# Redesigning an antibody Fv against a helix-turn-helix protein

The target was a helix-turn-helix type 11 domain-containing protein from Eubacteriales Family XIII. Incertae Sedis, possibly just one domain of it, and the binder was an antibody Fv. Every structure and binding outcome here came from computation, not measurement.

Target sequence: MIEELIKKFNLSSREIVLVNMLDNATKEHPVTREDIMRTFSVCDRTGRGMIEDLREKGVRVNGTSKDKGYWLIRTQKELDCFLRDYLSKSNTMRRRAENMKYQGEDRQVNLFELL

Starting design: VH: EVQLQQSGPELVQPGASVKISCKTSGYSYSTPYIHWVKQSHGKSLEWIGGILLNSGSTSYKQSFKDKATLTVDKSSSTAYMELNSLTSEDSAVYYCATPLFAYWGQGTLVTVSA VL: DILLTQSPAILSVSPGERVSFSCRASQSVSDVIHWFQQRINGSPRLLIEYSNELASGIPSRFSGSGSGTDFTLTINSVESEDIADYYCQQLYLYPYTFGSGTKLEIK

A model of the two together, with the target as the first chain:
Amino acid sequence: MIEELIKKFNLSSREIVLVNMLDNATKEHPVTREDIMRTFSVCDRTGRGMIEDLREKGVRVNGTSKDKGYWLIRTQKELDCFLRDYLSKSNTMRRRAENMKYQGEDRQVNLFELL
Amino acid sequence: EVQLQQSGPELVQPGASVKISCKTSGYSYSTPYIHWVKQSHGKSLEWIGGILLNSGSTSYKQSFKDKATLTVDKSSSTAYMELNSLTSEDSAVYYCATPLFAYWGQGTLVTVSA
Amino acid sequence: DILLTQSPAILSVSPGERVSFSCRASQSVSDVIHWFQQRINGSPRLLIEYSNELASGIPSRFSGSGSGTDFTLTINSVESEDIADYYCQQLYLYPYTFGSGTKLEIK
Repeated sequence: MIEELIKKFNLSSREIVLVNMLDNATKEHPVTREDIMRTFSVCDRTGRGMIEDLREKGVRVNGTSKDKGYWLIRTQKELDCFLRDYLSKSNTMRRRAENMKYQGEDRQVNLFELL
Repeated sequence: EVQLQQSGPELVQPGASVKISCKTSGYSYSTPYIHWVKQSHGKSLEWIGGILLNSGSTSYKQSFKDKATLTVDKSSSTAYMELNSLTSEDSAVYYCATPLFAYWGQGTLVTVSA
Repeated sequence: DILLTQSPAILSVSPGERVSFSCRASQSVSDVIHWFQQRINGSPRLLIEYSNELASGIPSRFSGSGSGTDFTLTINSVESEDIADYYCQQLYLYPYTFGSGTKLEIK
């Protein structure tokens, strides 16, 4: 129930409106970035930030960079799939940062330890 | 300037259907979500539902699910509401509105009479 | 559905007076209350967002307050152009609902 979600995560007023929109959305009919920009009169960066703020609080918001928009994760399978993709991107960024740091030097960091 | 232009008044027989249009225009004519609101004479405002212009996704107040059908023509930035099986209780002014109800159309009077 | 009760149904005041409109929710709606003005033969006009944020283009004589279940719209010095009906709305949970309205009359 959305009300339980609002209270559990102590959502701000604008986050409350956003999660109500997300609850009505599906993968086929998502809340798009444009929907967020127009609804809240914000730029794209701020709108994407609102979604990331929800995720930071622990709200299970689906939608990757390849998707047209956002909707709520409703099943454990959906969560596992989203987190696998999300964490894969994080690991890639970490790997690239390490490569930049060591620019041609011996790597001291064992990739096993990054897991 | 954002503007919502609704179709004109309708006088219809009981049992008929009516389709009301809401065209967005102005400096930001692509509105992602259009709400529909009913106002009966001397009564308060009642949210009917809404539709995302881009995807056509809809939400309805439960009491309107069998009464109203929301659609969109994306190419013309126009939202539509069809009311079916009209009765005298459906006589009202119907508004469209942007997200957070910041801008409203001028209203469409629907009168159902014999 | 969340019921919003507005009282009184009619307020009658003289120009320049301070007036307050009451809106009470049947359950907590946090601060997700908007206020609207509707003049005769006009469309609703957004005045206040999120209980206390003045909407763009609205005169500073309008203000809002409250959180939870009890909310207030205030006009600190009523002008003749303020003759209208005033509505509160909650956007806390679907379906969105409106209050019954308060009519402002000027003596």

Binder residues carry H: or L: for the heavy or light chain, numbered sequentially along each chain, and target residues have no prefix.

The starting design sat on a mostly helical surface. Its light chain covered the target's N-terminal stretch, with L:Tyr92 against Glu3, Ile6 and Ile16, L:Tyr50 against Ser13 and Arg14, and L:Glu53 in a salt bridge with Arg14. The heavy chain lay alongside, placing H:Leu100 on Val17 and Thr39, H:Pro32 on Asp35 and Arg38, and two CDR-H2 serines on the loop residue His29.

1. The first change was H:S57G in CDR-H2, where H:Ser57 had rested against His29. The variant's affinity was estimated to be close to that of the starting design, which remained the running best. Glycine only grazed His29, so the serine's contact probably contributed little.

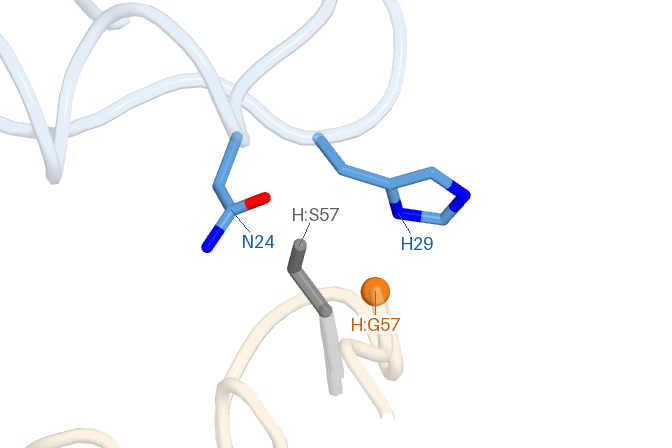
H:S57G beside Asn24 and His29, with the old side chain gray, the new one orange and target residues blue. These views use one predicted model apiece and draw its polar contacts as dashes; the text follows the consensus of the predictions, so the two can differ.

2. Next came H:Y29R + H:S59I + H:P99G. H:Tyr29 in CDR-H1 had no steady target contact, H:Ser59 in CDR-H2 brushed Asn24, and H:Pro99 in CDR-H3 lay against Thr39. Binding was predicted to be stronger, and this became the running best. H:Ile59 packed on Asn24, while H:Arg29 only skimmed Arg38 and H:Gly99 skimmed Arg38 and Thr39. Elsewhere, H:Ser28 gained a hydrogen bond to Arg38, H:Pro32 reached Thr39 and H:Tyr33 reached Met21, though L:Leu93 lost Ile2. The heavy chain may have settled more snugly, but no single change could be credited.

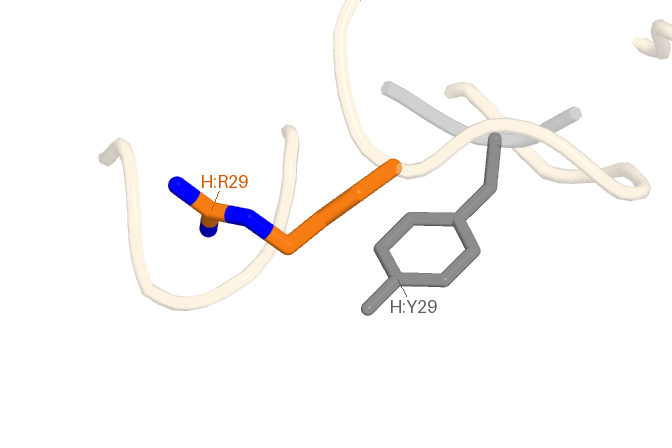
H:Y29R, with the old binder laid onto the new pose and no target residue near enough to draw.

3. L:Y50F + L:E53R altered two CDR-L2 residues: the tyrosine lying on Ser13 and Arg14, and the glutamate paired with Arg14. Against the running best, the variant lost on predicted affinity. L:Phe50 kept the tyrosine's contacts and added Val17, and H:Leu100 reached Phe40, but L:Arg53 put a positive charge beside Arg14. Trading attraction for repulsion was the likeliest cause, although the changes were not tested separately.

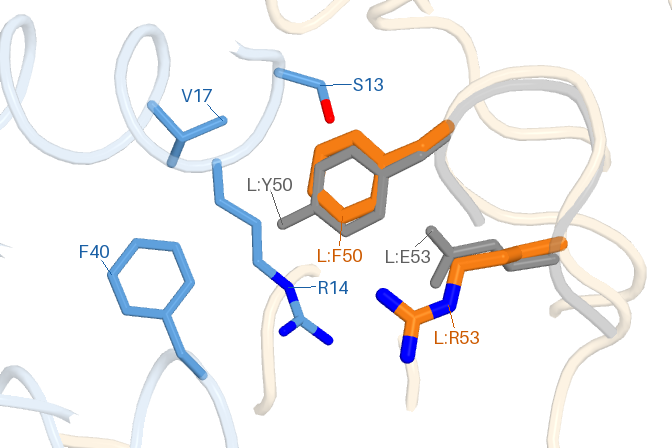
L:Y50F + L:E53R with Ser13, Arg14, Val17 and Phe40.

4. H:L100S replaced the CDR-H3 leucine that spanned Val17 and Thr39. The model said this greatly weakened the interface. Serine still met Thr39 but no longer reached Val17, which L:Tyr50 now touched. A small polar side chain presumably could not cover this hydrophobic spot as leucine had.

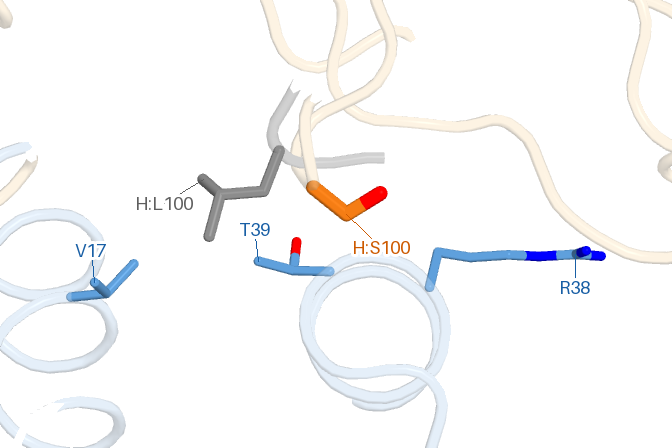
H:L100S with Val17, Arg38 and Thr39.

5. H:P32A changed the CDR-H1 proline that sat against Asp35, Arg38 and Thr39. Affinity was expected to increase, and the alanine was carried forward. It kept Arg38 and Thr39 but gave up Asp35, so the contacts did not explain the gain. Removing proline's ring may have let the loop relax against the helix.

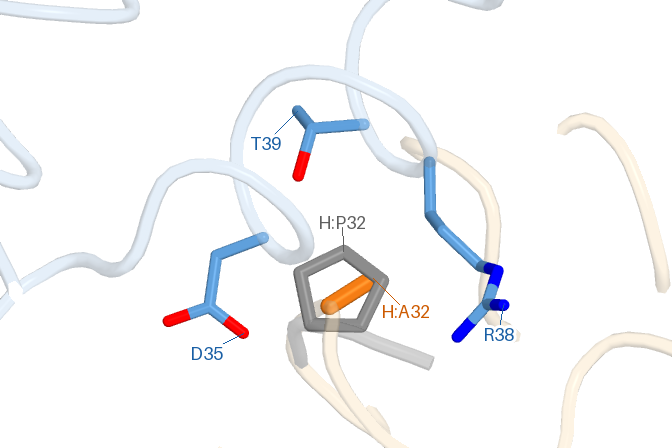
H:P32A with Asp35, Arg38 and Thr39.

6. H:T31Y + H:N54Y put tyrosines into CDR-H1 and CDR-H2. H:Thr31 had lightly touched Asp35 and Arg38, and H:Asn54 had lightly touched Thr32. The variant was dropped, with far worse predicted binding. H:Tyr31 packed on Thr32 and Glu34 and made a backbone hydrogen bond to Asp35, while H:Tyr54 found no steady partner. Meanwhile H:Ala32 lost Arg38, H:Tyr33 lost Met21, and H:Thr58 lost a backbone hydrogen bond to Asn24. The added bulk may have pushed both loops out of position.

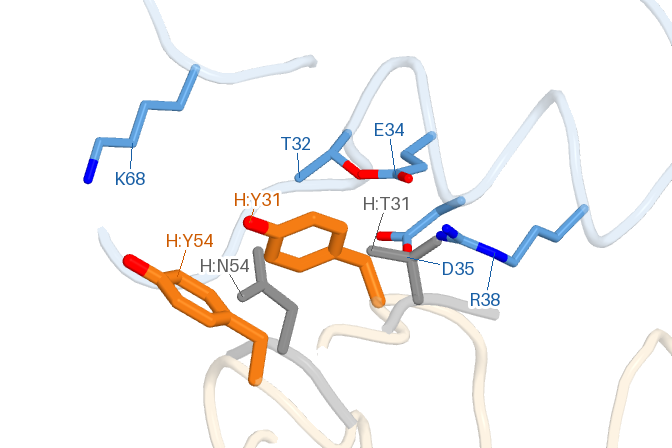
H:T31Y + H:N54Y with Thr32, Glu34, Asp35, Arg38 and Lys68.

7. H:T31K + H:L100T + L:E53Y changed the threonine near Asp35 and Arg38, the leucine on Val17 and Thr39, and the glutamate paired with Arg14. Affinity was estimated to be far lower than that of the running best. H:Lys31 merely brushed Glu34, Asp35 and Arg38, H:Thr100 kept only a faint touch on Thr39, and L:Tyr53 made no lasting contact. H:Ala32 also lost Arg38. Giving up both the leucine's packing and the salt bridge could account for the result, though the blame could not be divided.

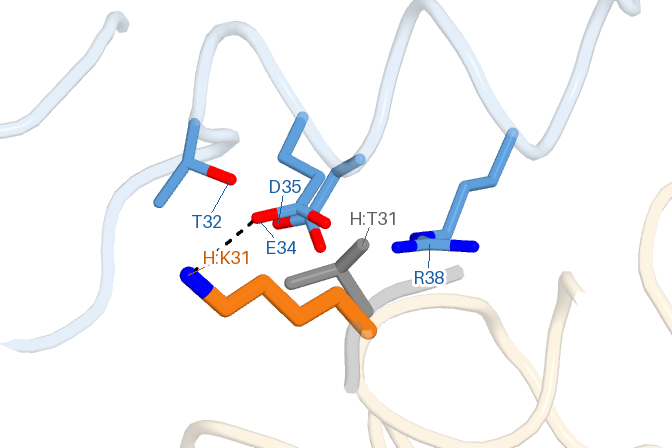
H:T31K with Thr32, Glu34, Asp35 and Arg38.

8. H:L53M + H:S57G changed two CDR-H2 residues, a leucine with no steady target contact and the serine resting on His29. Binding was predicted to be stronger, making this the running best. H:Met53 also stayed clear of the target and H:Gly57 grazed His29, while H:Ala32 gained contact with Asp35. H:S57G alone had been neutral on the starting design, which hinted at an indirect effect of the methionine or of the combination, but H:L53M was never tried alone.

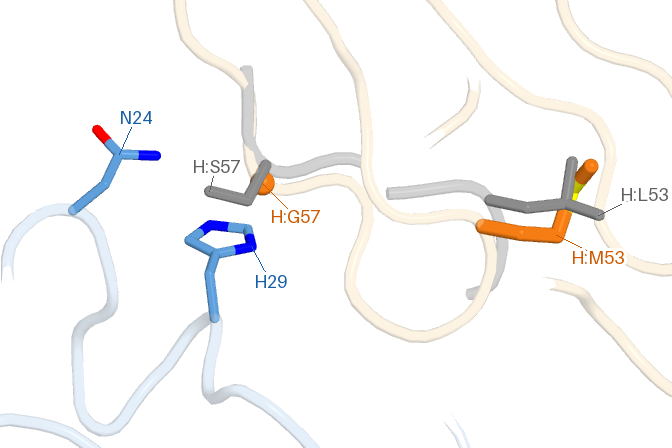
H:L53M + H:S57G with Asn24 and His29.

9. H:L52I + H:N54G also fell in CDR-H2. H:Leu52 had brushed Pro30 and Asp35, and H:Asn54 by now hydrogen bonded to Thr32 and Asp35. Against the running best, the variant lost heavily on computed affinity. H:Ile52 just reached His29, H:Gly54 made no steady contact, and H:Ala32 lost Thr39. Removing the asparagine's hydrogen bonds was a plausible cause, although the branched isoleucine might also have disturbed the loop.

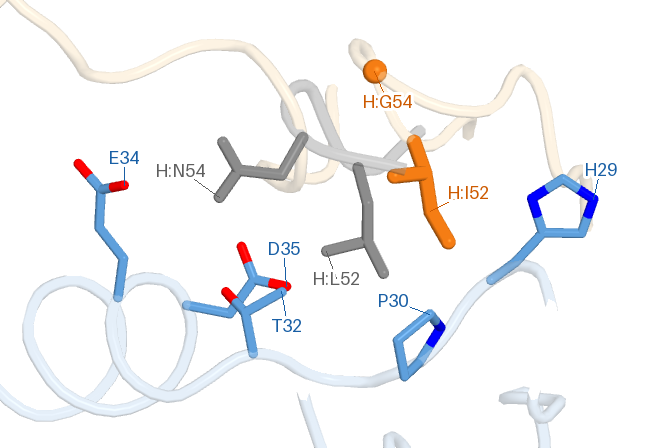
H:L52I + H:N54G with His29, Pro30, Thr32, Glu34 and Asp35.

10. L:Y92E + L:L93N changed CDR-L3. L:Tyr92 had lain across Glu3, Ile6 and Ile16 with a backbone hydrogen bond to Asn20, and L:Leu93 had leaned on Glu3. The model said the pair severely weakened the interface. It could not place the variant with confidence, so the new contacts were unknown. Chemically, glutamate seemed a poor match for two isoleucines and a nearby acid, and asparagine offered less nonpolar surface than leucine.

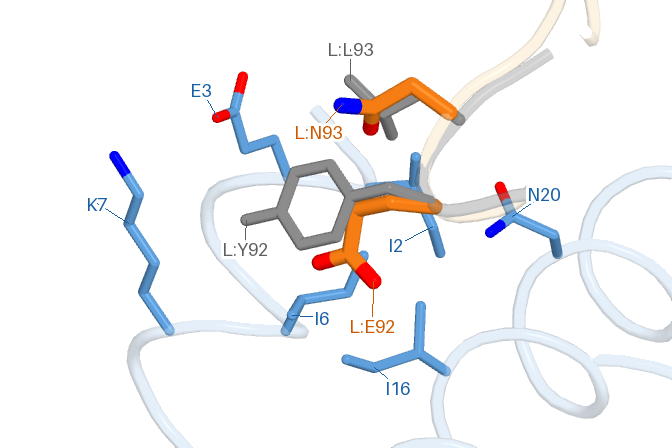
L:Y92E + L:L93N laid onto the earlier design's pose, with Ile2, Glu3, Ile6, Lys7, Ile16 and Asn20.

11. H:S30D + L:Y50D introduced two aspartates, replacing a CDR-H1 serine that skimmed Glu34 and Arg38 and the tyrosine on Ser13 and Arg14. Affinity was expected to decrease sharply. H:Asp30 made a backbone hydrogen bond to Arg38, and H:Leu100 reached Phe40. L:Asp50 packed against and hydrogen bonded to Ser13 and formed a salt bridge with Arg14, but L:Glu53 lost its own. One bridge had thus replaced another, and the loss of the aromatic ring may have outweighed the new polar contacts.

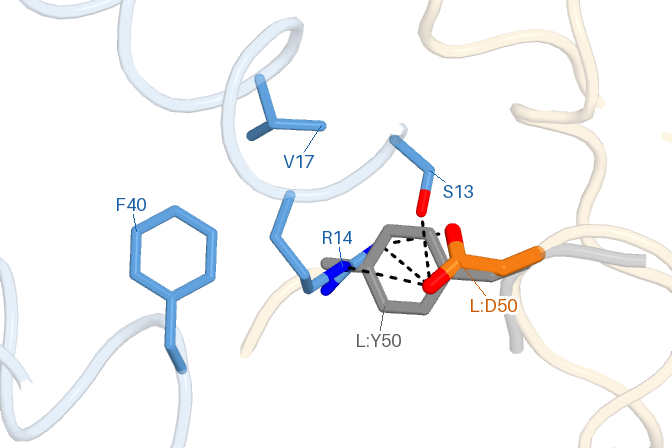
L:Y50D with Ser13, Arg14, Val17 and Phe40.

12. L:S30A + L:D31A changed two CDR-L1 residues that had grazed Ile16 and Ser13, respectively. The prediction was no gain and no loss, so the running best stood. The alanines made the same faint contacts, and H:Ser30 picked up a backbone hydrogen bond to Arg38. Both light-chain side chains appeared to be peripheral.

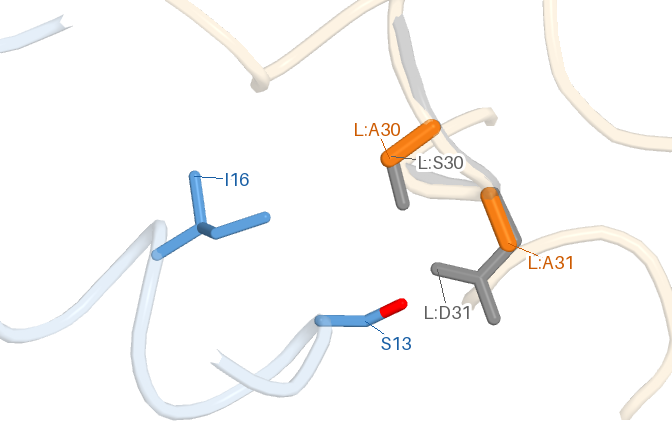
L:S30A + L:D31A with Ser13 and Ile16.

13. L:D31S changed only the aspartate near Ser13. The variant's affinity was estimated to be close to that of the running best, and it was not adopted. Serine touched Ser13 just as lightly, again suggesting that the negative charge did little here.

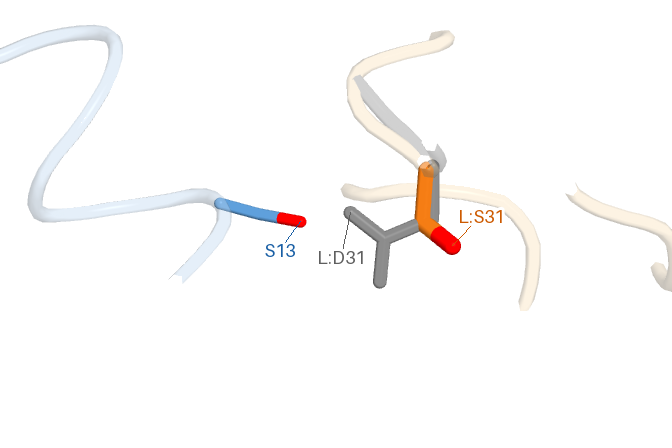
L:D31S with Ser13.

14. H:I59R + L:L93N replaced the isoleucine on Asn24 and the leucine on Glu3. Binding was predicted to be much weaker than that of the running best. H:Arg59 still packed on Asn24 and added a hydrogen bond to it, whereas L:Asn93 only brushed Glu3 and Asn20. L:L93N had now appeared in two large predicted losses, making the missing leucine a suspect, though a cost from the arginine could not be excluded.

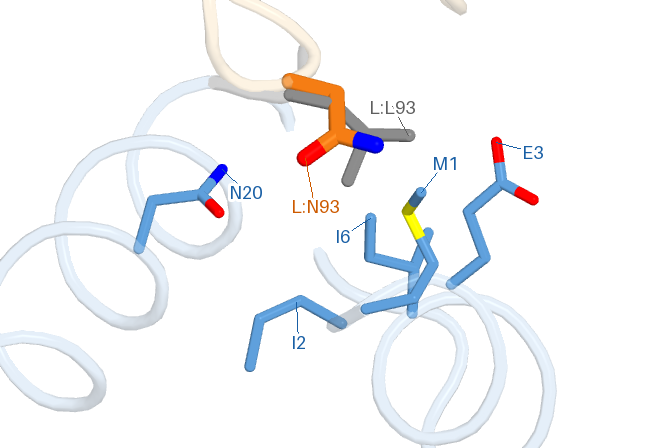
L:L93N with Met1, Ile2, Glu3, Ile6 and Asn20.

15. H:Y33D + H:L52N changed the CDR-H1 tyrosine that packed on Met21 and hydrogen bonded to Asn24, along with the leucine near Pro30 and Asp35. The variant tied with the running best on predicted affinity and was set aside. H:Asp33 brought a like charge close to Asp35, while H:Asn52 hydrogen bonded to that residue and H:Ser30 gained a backbone hydrogen bond to Arg38. H:Ala32 lost Asp35 and Thr39, and H:Asn54 lost its bond to Thr32. The new bonds may have offset these losses, but the contacts did not fully explain the tie.

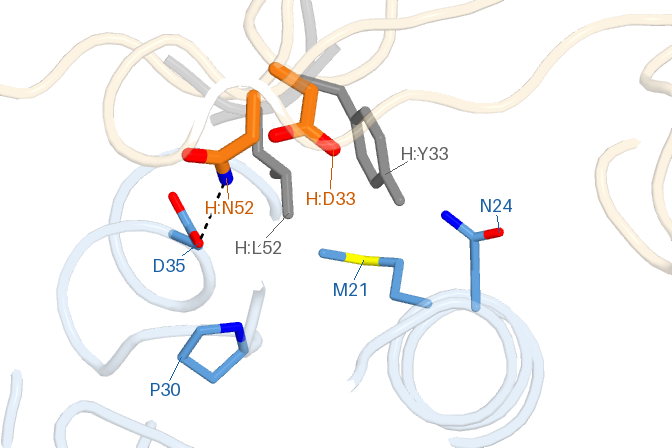
H:Y33D + H:L52N with Met21, Asn24, Pro30 and Asp35.

16. H:Y27R + H:G57Q replaced a CDR-H1 tyrosine lying on Arg38 and the glycine next to His29. The model said binding stayed about the same, leaving the running best in place. H:Arg27 had no steady contact, while H:Gln57 packed on His29 and hydrogen bonded to the backbone of Asn24. H:Asn54 again lost its bond to Thr32. Either the gains and losses canceled, or neither position mattered much.

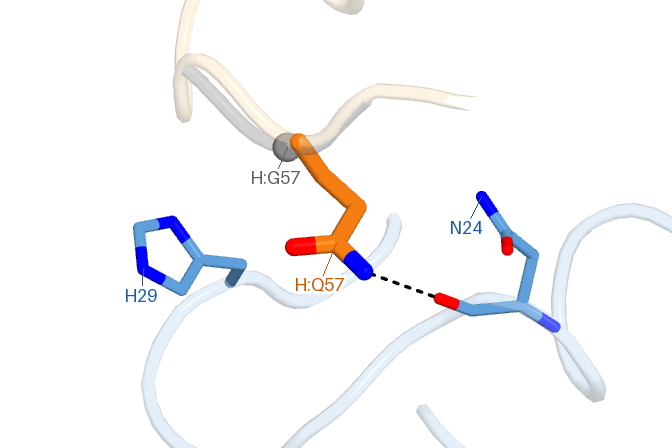
H:Y27R + H:G57Q's position 57 change, H:G57Q, with Asn24 and His29.

The best design overall was variant 8, which carried H:Y29R + H:P32A + H:L53M + H:S57G + H:S59I + H:P99G and the original light chain. It was predicted to bind far better than the starting design, with a confidently modelled interface.

Final design: VH: EVQLQQSGPELVQPGASVKISCKTSGYSRSTAYIHWVKQSHGKSLEWIGGILMNSGGTIYKQSFKDKATLTVDKSSSTAYMELNSLTSEDSAVYYCATGLFAYWGQGTLVTVSA VL: DILLTQSPAILSVSPGERVSFSCRASQSVSDVIHWFQQRINGSPRLLIEYSNELASGIPSRFSGSGSGTDFTLTINSVESEDIADYYCQQLYLYPYTFGSGTKLEIK

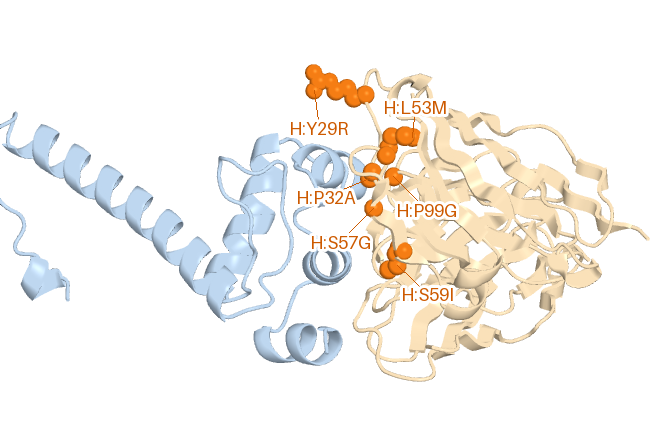
The whole final complex, with the target pale blue, the binder pale orange and side chains that differ from the start shown as orange spheres.

For this target, the predictions favored hydrophobic and aromatic packing supported by a few polar contacts. The clearest requirement was a sizable nonpolar side chain at H:100, where leucine covered Val17 and Thr39. They also favored keeping L:Tyr92 and L:Leu93 at the Glu3, Ile6 and Ile16 patch, an aromatic ring at L:50, an acid at L:53 facing Arg14, and H:Asn54 near Thr32 and Asp35, although all of these were changed only in combinations. Alanine was preferred to proline at H:32, and H:Ile59 on Asn24 belonged to a successful set of changes. L:30, L:31 and H:57 looked tolerant.

The predictions argued against small polar residues at H:100, a positive charge beside Arg14, polar replacements in the CDR-L3 patch, and probably large side chains at H:31. New hydrogen bonds or salt bridges did not reliably improve predicted binding when they came at the expense of existing packing.